A nanobody against a DUF6933 domain protein from Opitutae

The nanobody covers a mostly helical surface of its target, a DUF6933 domain-containing protein from Opitutae. Hydrophobic side chains lie among polar and charged ones along this surface, with strands and loops at its margins.

The target sequence, which may be one domain of the protein: MLTLRPTKTLARRLGIELPVTPPLVTNRVADWCAHEFRAQRFKYLIFFNTATLYPFVTSARGVTDEHSLIAQFENAARLNLEGTLAASHYRRWIAPELGAVQWAAIPDRSIIGSMNDLVSMAKVYLERPGDSAITASRLIAEAPMGLLGMNSPDRAFLTLRGPVPGGA

The starting nanobody: QVQLVESGGGLVQPGGRLRLSCAASGFTFSKNALQWYRQSPGTERELVAAIFAVGGRTDYGDSVKGRFTISRDNAKTTVYLEMNSLKPEDTATYYCSAVNMFDSYWGRGTQVTVSS

The predicted pose of the binder on its target:
């Protein structure tokens, strides 16, 4: 099951109800926060892995409801992980979970603080001529993060494990 | 009220140096990424340098790497740009900027002219 954690502002805009009870998460590779922001004259989304802060920056164009948010997550995850060392994480632990989504709130203030850093970097990189959202995502993924003990999101994501298939 | 006020621009010969300052007020300085942008007439605004809140990480435009240095003083709420080995191509209006997840702030700019 995919867990998506939009900010209250994003959830309100999309008509998504966030439950008050924290969800049971069995697959941390499929647990992602989401926020909408502006850079230049365009709206963007950032999805980031709750455990590792691994980011997918993508266009917010056409994202108007929960179904289009999920579709945009799927597209951003595939495009950002394709051709990286984490491509197998998508196939093993993200793609199988896309058929069922649970909604949740962002769990604590330390993640909100880290989101501020991720979004600030995205805004800076998207202002550079020639930088794509994918390029911005990969540059952000390399940055040392205090919440990770100065490890980077890309390194942390590579070590993150999902459930063992066929687990007994 | 948010204010970003650039200073230290001027006329300088090729090979010279300048130090730009940007004094900030009206927001939590230490939680913002700070940047310098520049724009020449008829061109798009370009990133010159950035300094992030996280770990003091910096980034630079390709054309200024090794010549320019960005720094910040959180106690003085000021961001600096040290510009060395200046070239005529560096002639532009230089803008200070600050960003966080909610807001983006811009200064009014200071002119730098590099002329032989």
């Amino acid at each position: 099951m995919l867990t998506l954690r939009p900010t209250k502002t994003l959830a309100r805009r999309l008509g998504i109800e966030l439950p008050v009870t924290p969800p049971l998460v069995t697959n941390r590779v499929a647990d992602w926060c989401a926020h909408e922001f502006r850079a230049q004259r365009f709206k963007y989304l950032i999805f980031f892995n709750t455990a590792t802060l691994y980011p997918f920056v993508t266009s917010a164009r056409g994202v108007t409801d929960e179904h289009s948010l999920i579709a945009q997550f799927e597209n951003a995850a595939r495009l950002n992980l394709e051709g990286t060392l984490a491509a197998s994480h998508y196939r093993r632990w993200i793609a199988p979970e896309l058929g069922a989504v649970q909604w949740a709130a962002i769990p604590d203030r330390s993640i909100i603080g880290s989101m501020n850093d991720l979004v600030s970097m995205a805004k800076v990189y998207l202002e550079r001529p020639g930088d794509s959202a994918i390029t911005a995502s990969r540059l952000i993924a390399e940055a040392p993060m205090g919440l990770l003990g100065m490890n980077s999101p890309d390194r942390a994501f590579l070590t993150l494990r999902g459930p063992v298939p066929g687990g007994a | 009220q948010v204010q970003l006020v650039e200073s230290g621009g001027g006329l300088v010969q090729p090979g010279g140096r300048l130090r730009l300052s940007c004094a900030a007020s009206g927001f939590t300085f230490s939680k913002n990424a700070l940047q310098w942008y520049r724009q020449s007439p008829g061109t798009e605004r370009e990133l010159v340098a950035a300094i992030f809140a996280v770990g003091g990480r910096t980034d630079y435009g390709d054309s200024v790497k090794g010549r320019f240095t960005i720094s910040r003083d959180n106690a003085k709420t000021t961001v600096y740009l040290e510009m060395n080995s200046l070239k005529p191509e560096d002639t532009a209006t230089y803008y200070c900027s600050a960003v966080n997840m909610f807001d983006s702030y811009w200064g009014r700019g200071t002119q730098v002219t590099v002329s032989s």

Residues are numbered sequentially along each chain, without an antibody numbering scheme. All structures and binding effects are computed predictions that await experimental testing.

In the starting model, the binder's CDR2 loop rests Phe52 on target Met121, Val124 and Tyr125, while CDR3 sets Met101 against target His35, Met115, Asn116 and Val119. CDR1 and the framework add further contacts. Each variant mutates the running best, initially the starting nanobody.

1. D59G removes the CDR2 aspartate that forms a salt bridge with target Arg128. The variant is predicted to bind far worse, and the model cannot place it reliably on the target. Losing the charge pair is a likely cause, although glycine may also loosen the backbone. The starting design remains the running best.

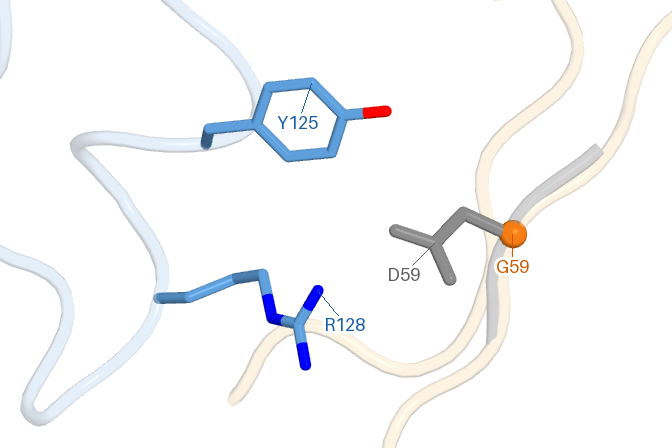
D59G is overlaid on the earlier pose, with the old side chain in gray, the new residue in orange, and target Tyr125 and Arg128 in blue. Only one of the repeated predictions is pictured each time, with dashes for its possible hydrogen bonds; a bond that most other predictions lack is treated as absent in the text.

2. D59N+F102I exchanges the same aspartate for its neutral amide and replaces a CDR3 phenylalanine that only grazes target Lys123. The result is a far poorer predicted binder with no dependable pose, and it is set aside. Asparagine keeps roughly the shape of aspartate, which suggests that the charge matters, but Ile102 may share the responsibility.

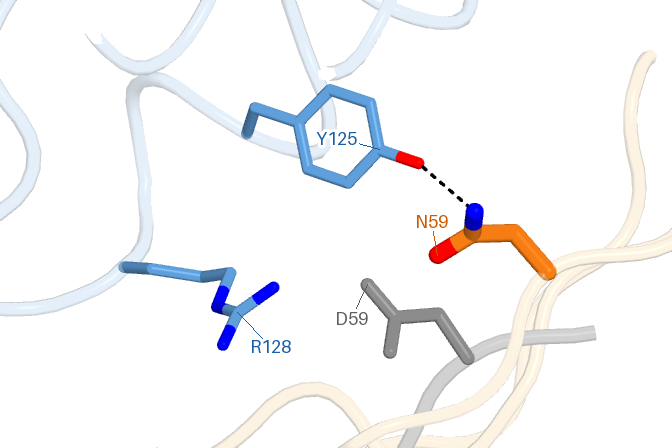
D59N is shown beside target Tyr125 and Arg128.

3. F102W+S104N enlarges two CDR3 residues, each in only glancing contact with target Lys123. The pair is predicted to stabilize the complex and joins the running best. Trp102 lies against target Thr9 and His35, and Asn104 hydrogen bonds to target Lys123. Elsewhere, binder Arg45 gains a salt bridge with target Glu127, binder Ala50 takes over from Leu47 against target Val124, and binder Val99 stops packing against target Ser120. The larger side chains probably reach surface the old ones could not, though their contributions cannot be separated.

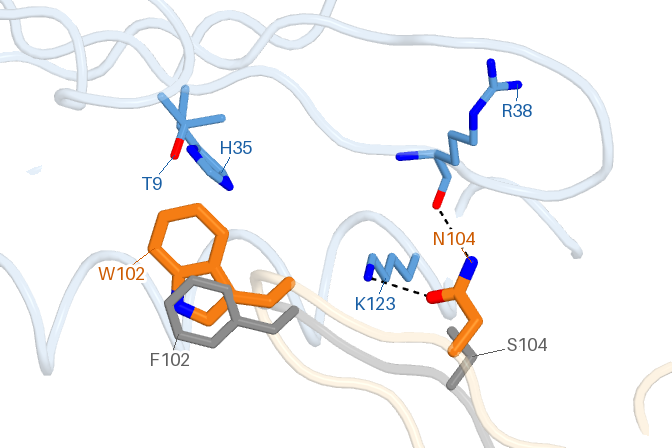
F102W+S104N is shown with target Thr9, His35, Arg38 and Lys123.

4. G55V+R57S alters CDR2, where Gly55 has no lasting contact and Arg57 hydrogen bonds to target Tyr125 and touches target Ala143. This variant is predicted to bind better and becomes the running best. Val55 meets target Met150, whereas Ser57 finds no steady partner. Binder Val99 regains its packing against target Ser120, and binder Trp102 loses target Thr9. The new hydrophobic contact may outweigh what the arginine supplied, but neither mutation is tested alone.

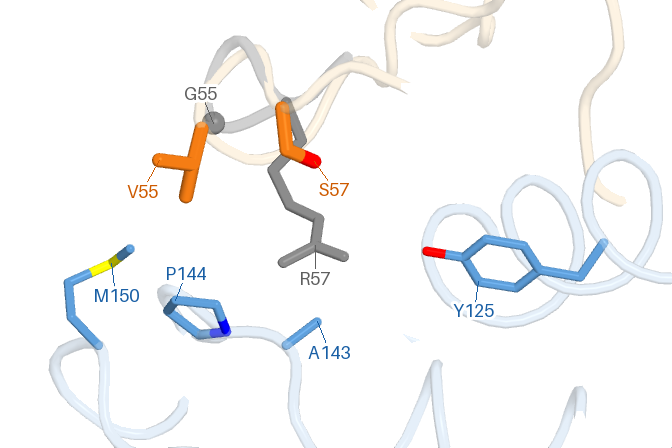
G55V+R57S is shown with target Tyr125, Ala143, Pro144 and Met150.

5. N100T+N104G replaces two CDR3 asparagines. Asn100 makes a backbone hydrogen bond to target Lys123, while Asn104 packs against that lysine and hydrogen bonds to it and to the backbone of target Arg38. The variant is predicted to bind far worse and is dropped. No reliable complex emerges. Glycine cannot make the side-chain bonds of Asn104, and branched threonine might distort the loop, so either could be responsible.

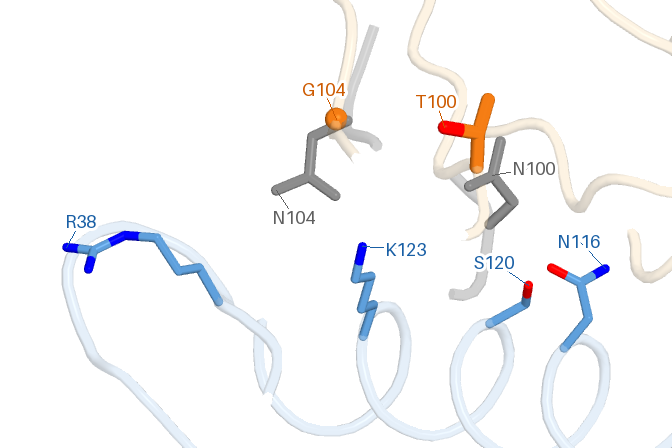
N100T+N104G is overlaid on the earlier pose near target Arg38, Asn116, Ser120 and Lys123.

6. N100R changes only Asn100, with its backbone hydrogen bond to target Lys123. The mutation is predicted to destabilize the complex greatly, leaving the pose uncertain, so Asn100 stays. A backbone contact alone does not explain this sensitivity. Asparagine may help shape CDR3, and a positive charge near the target's lysine could add a penalty.

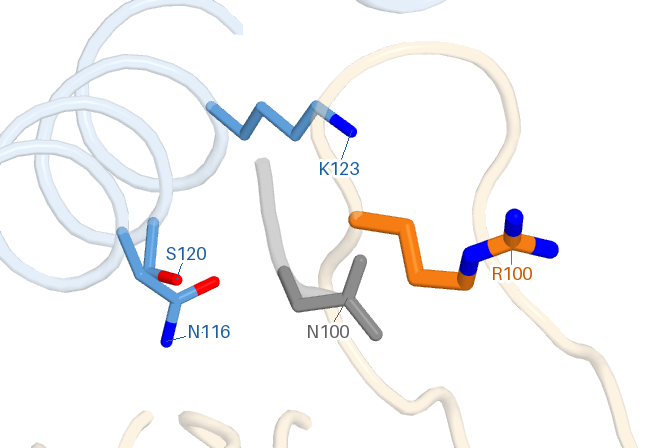
N100R is overlaid on the earlier pose near target Asn116, Ser120 and Lys123.

7. N100S+M101L shortens Asn100 and replaces its neighbor Met101, which nestles among target His35, Met115, Asn116 and Val119 and makes backbone hydrogen bonds to His35 and Asn116. This is a far poorer predicted binder, without a trustworthy pose, and neither mutation is kept. Leucine is hydrophobic too, but its branching may fit badly where flexible methionine lies. The loss of Asn100 could equally account for the result.

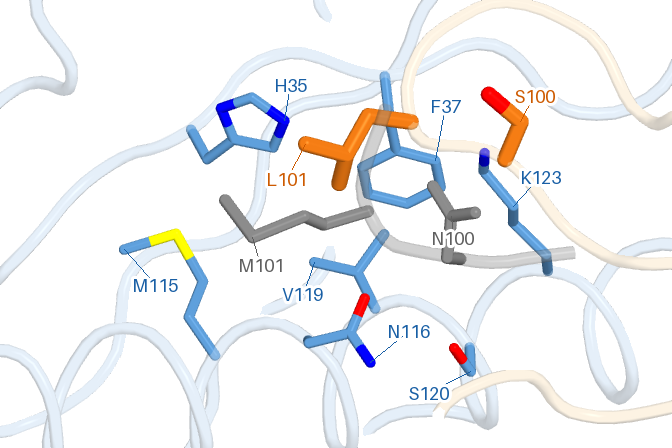
N100S+M101L is overlaid on the earlier pose among target residues including His35, Met115, Asn116, Val119 and Lys123.

8. F52Y+D59L adds a hydroxyl to the ring that covers target Met121, Val124 and Tyr125, and replaces the acidic partner of target Arg128. The variant is predicted to bind far worse and is discarded. Tyr52 now touches target Ser120 and Met121, and Leu59 touches target Tyr125. CDR2 gains contacts with target Gly113 and Asp117, but binder Gln35, Tyr37 and Leu47 lose their packing against target Val124, Glu127 and Arg128, respectively. The binder seems to shift away from that end of the helix, perhaps for want of the salt bridge.

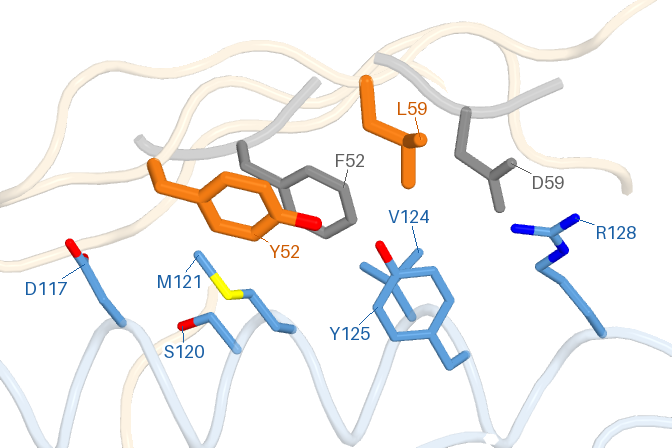
F52Y+D59L is shown with target Asp117, Ser120, Met121, Val124, Tyr125 and Arg128.

9. V99A trims a CDR3 valine that presses against target Ser120 and Lys123 and makes a backbone hydrogen bond to the serine. It is predicted to destabilize the complex greatly, and Val99 is retained. Ala99 keeps the hydrogen bond but loses the packing, while binder Tyr37 gains a hydrogen bond to target Glu127. The valine's methyl groups apparently fill space that matters more than the added polar contact.

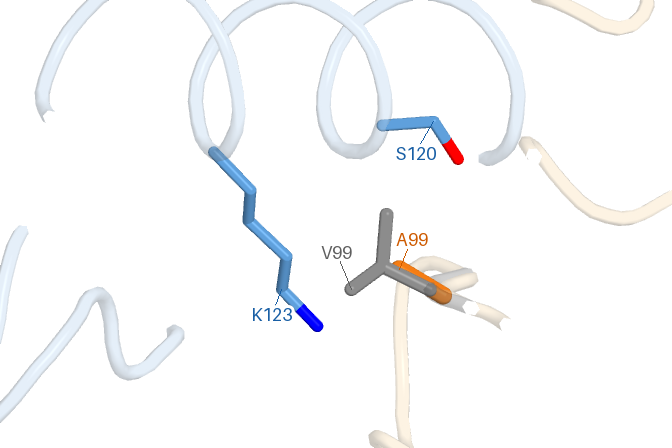
V99A is shown beside target Ser120 and Lys123.

10. A33I+N100K enlarges a CDR1 alanine that lightly brushes target Ser120 and Val124, and replaces the asparagine bonded through its backbone to target Lys123. A far poorer predicted binder results, with no reliable placement, and the running best stands. The outcome matches the other variants lacking Asn100, so any crowding by Ile33 remains conjecture.

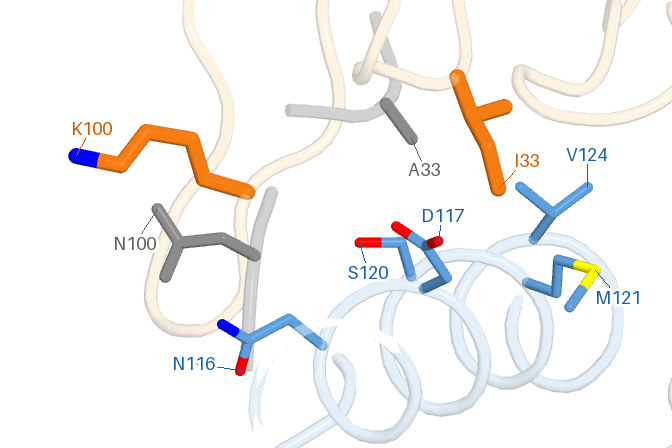
A33I+N100K is shown with target Asn116, Asp117, Ser120, Met121 and Val124.

11. F52M+V55M substitutes methionine for both the ring on target Met121, Val124 and Tyr125 and the valine on target Met150. The variant is predicted to bind far worse and is not carried forward. Met55 still reaches target Met150, and Met52 keeps target Met121 and Val124 but loses Tyr125. A flexible chain probably covers this patch less well than a flat ring, although Met55 may also carry a cost.

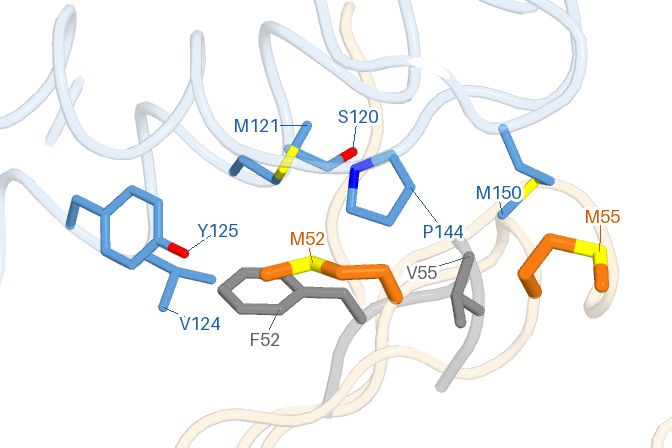
F52M+V55M is shown with target residues including Met121, Val124, Tyr125 and Met150.

12. K31I+W102D replaces a CDR1 lysine that makes a backbone hydrogen bond to target Asn116, along with the tryptophan lying on target His35. Together they are predicted to destabilize the complex greatly, and both are dropped. The pose is too uncertain to reveal new contacts. Trading a broad ring for a small carboxylate plausibly sacrifices packing, but the effect of Ile31 is unresolved.

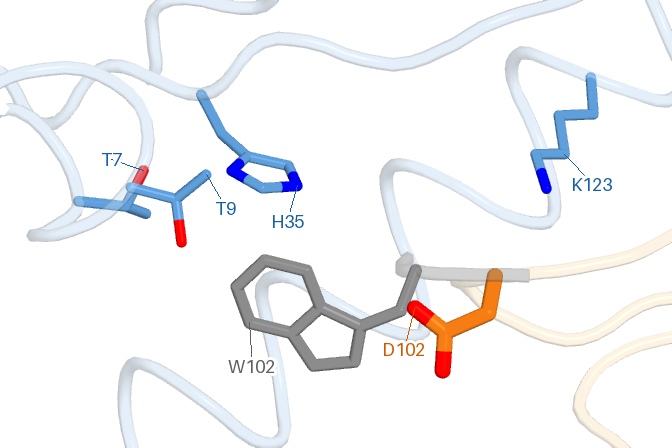
W102D is shown with target Thr7, Thr9, His35 and Lys123.

13. V54S puts a small polar residue in place of the CDR2 valine that rests against target Asp117. The variant is a better predicted binder and becomes the running best. Ser54 hydrogen bonds to that aspartate. The gain belongs to this mutation alone, probably because a hydroxyl suits a carboxylate better than methyl groups do.

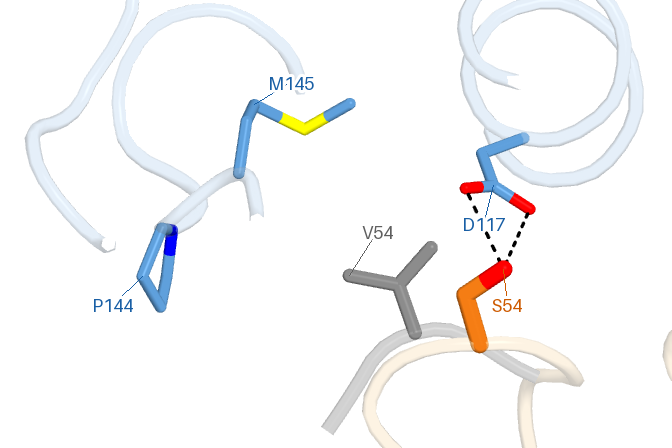
V54S is shown with target Asp117, Pro144 and Met145.

14. A53G+S54R changes Ala53, which has no persistent target contact, and the serine bonded to target Asp117. The variant is predicted to bind far worse, leaving the running best unchanged. Arg54 packs against the aspartate and forms a salt bridge with it, and Gly53 has no steady partner, but binder Val55 loses target Met150. Arginine's bulk or glycine's flexibility may disturb CDR2 by more than the charge pair repays.

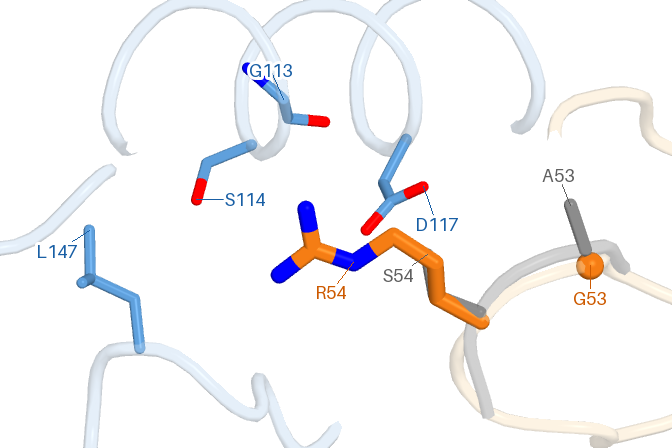
A53G+S54R is shown with target Gly113, Ser114, Asp117 and Leu147.

15. M101H+D103V replaces the methionine seated among target His35, Met115, Asn116 and Val119, and an aspartate that makes a backbone hydrogen bond to target Lys123. This variant is a far poorer predicted binder and is not kept. Its placement is unreliable. A rigid, polar histidine may suit the methionine's partly hydrophobic site badly, though Val103 could also upset the loop.

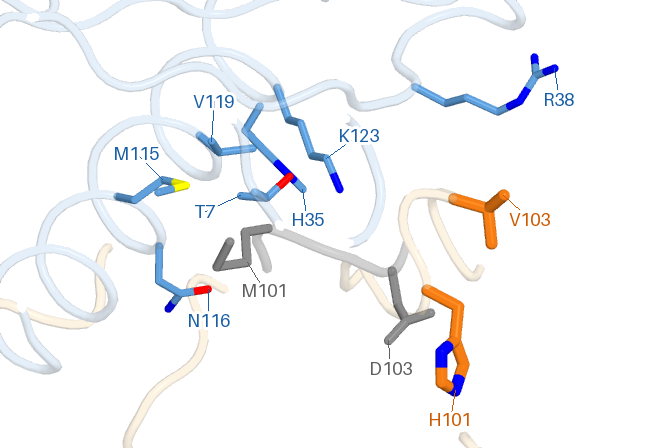
M101H+D103V is overlaid on the earlier pose among target residues including His35, Met115, Asn116, Val119 and Lys123.

The best design overall is variant 13, which carries V54S+G55V+R57S+F102W+S104N. It is predicted to bind far better than the starting nanobody, and its interface is modelled with confidence.

Its sequence: QVQLVESGGGLVQPGGRLRLSCAASGFTFSKNALQWYRQSPGTERELVAAIFASVGSTDYGDSVKGRFTISRDNAKTTVYLEMNSLKPEDTATYYCSAVNMWDNYWGRGTQVTVSS

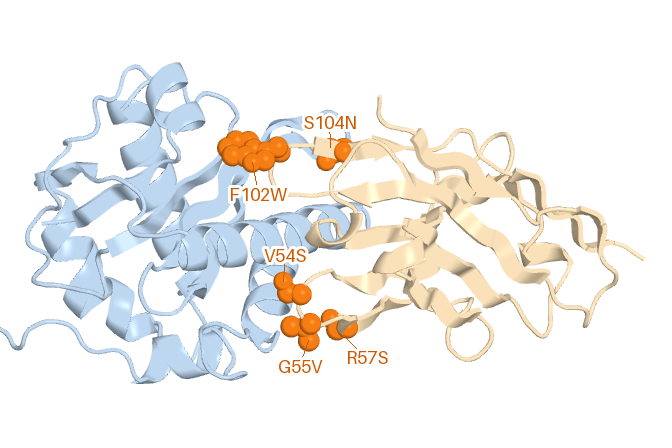
The final complex shows the target in pale blue and the binder in pale orange, with side chains that differ from the start as orange spheres.

On this target, the predictions favor a CDR2 that combines hydrophobic cover with well-placed polar groups. That means phenylalanine at binder position 52 over target Met121, Val124 and Tyr125, a small hydrogen-bond donor at 54 for target Asp117, valine at 55 against target Met150, and aspartate at 59 opposite target Arg128. In the framework, binder Tyr37 and Arg45 meet target Glu127.

In CDR3, they favor valine at 99 against target Ser120 and Lys123, asparagine at 100, methionine at 101 between target His35 and the helix, a broad aromatic ring at 102 beside that histidine, and an amide at 104 for target Lys123 and the Arg38 backbone. Single mutations support the preferences at 54, 59, 99 and 100, while the others rest on paired changes and modelled contacts. The predictions weigh against neutralizing binder Asp59, shrinking Val99, replacing Asn100, or gaining a polar contact at the expense of existing packing.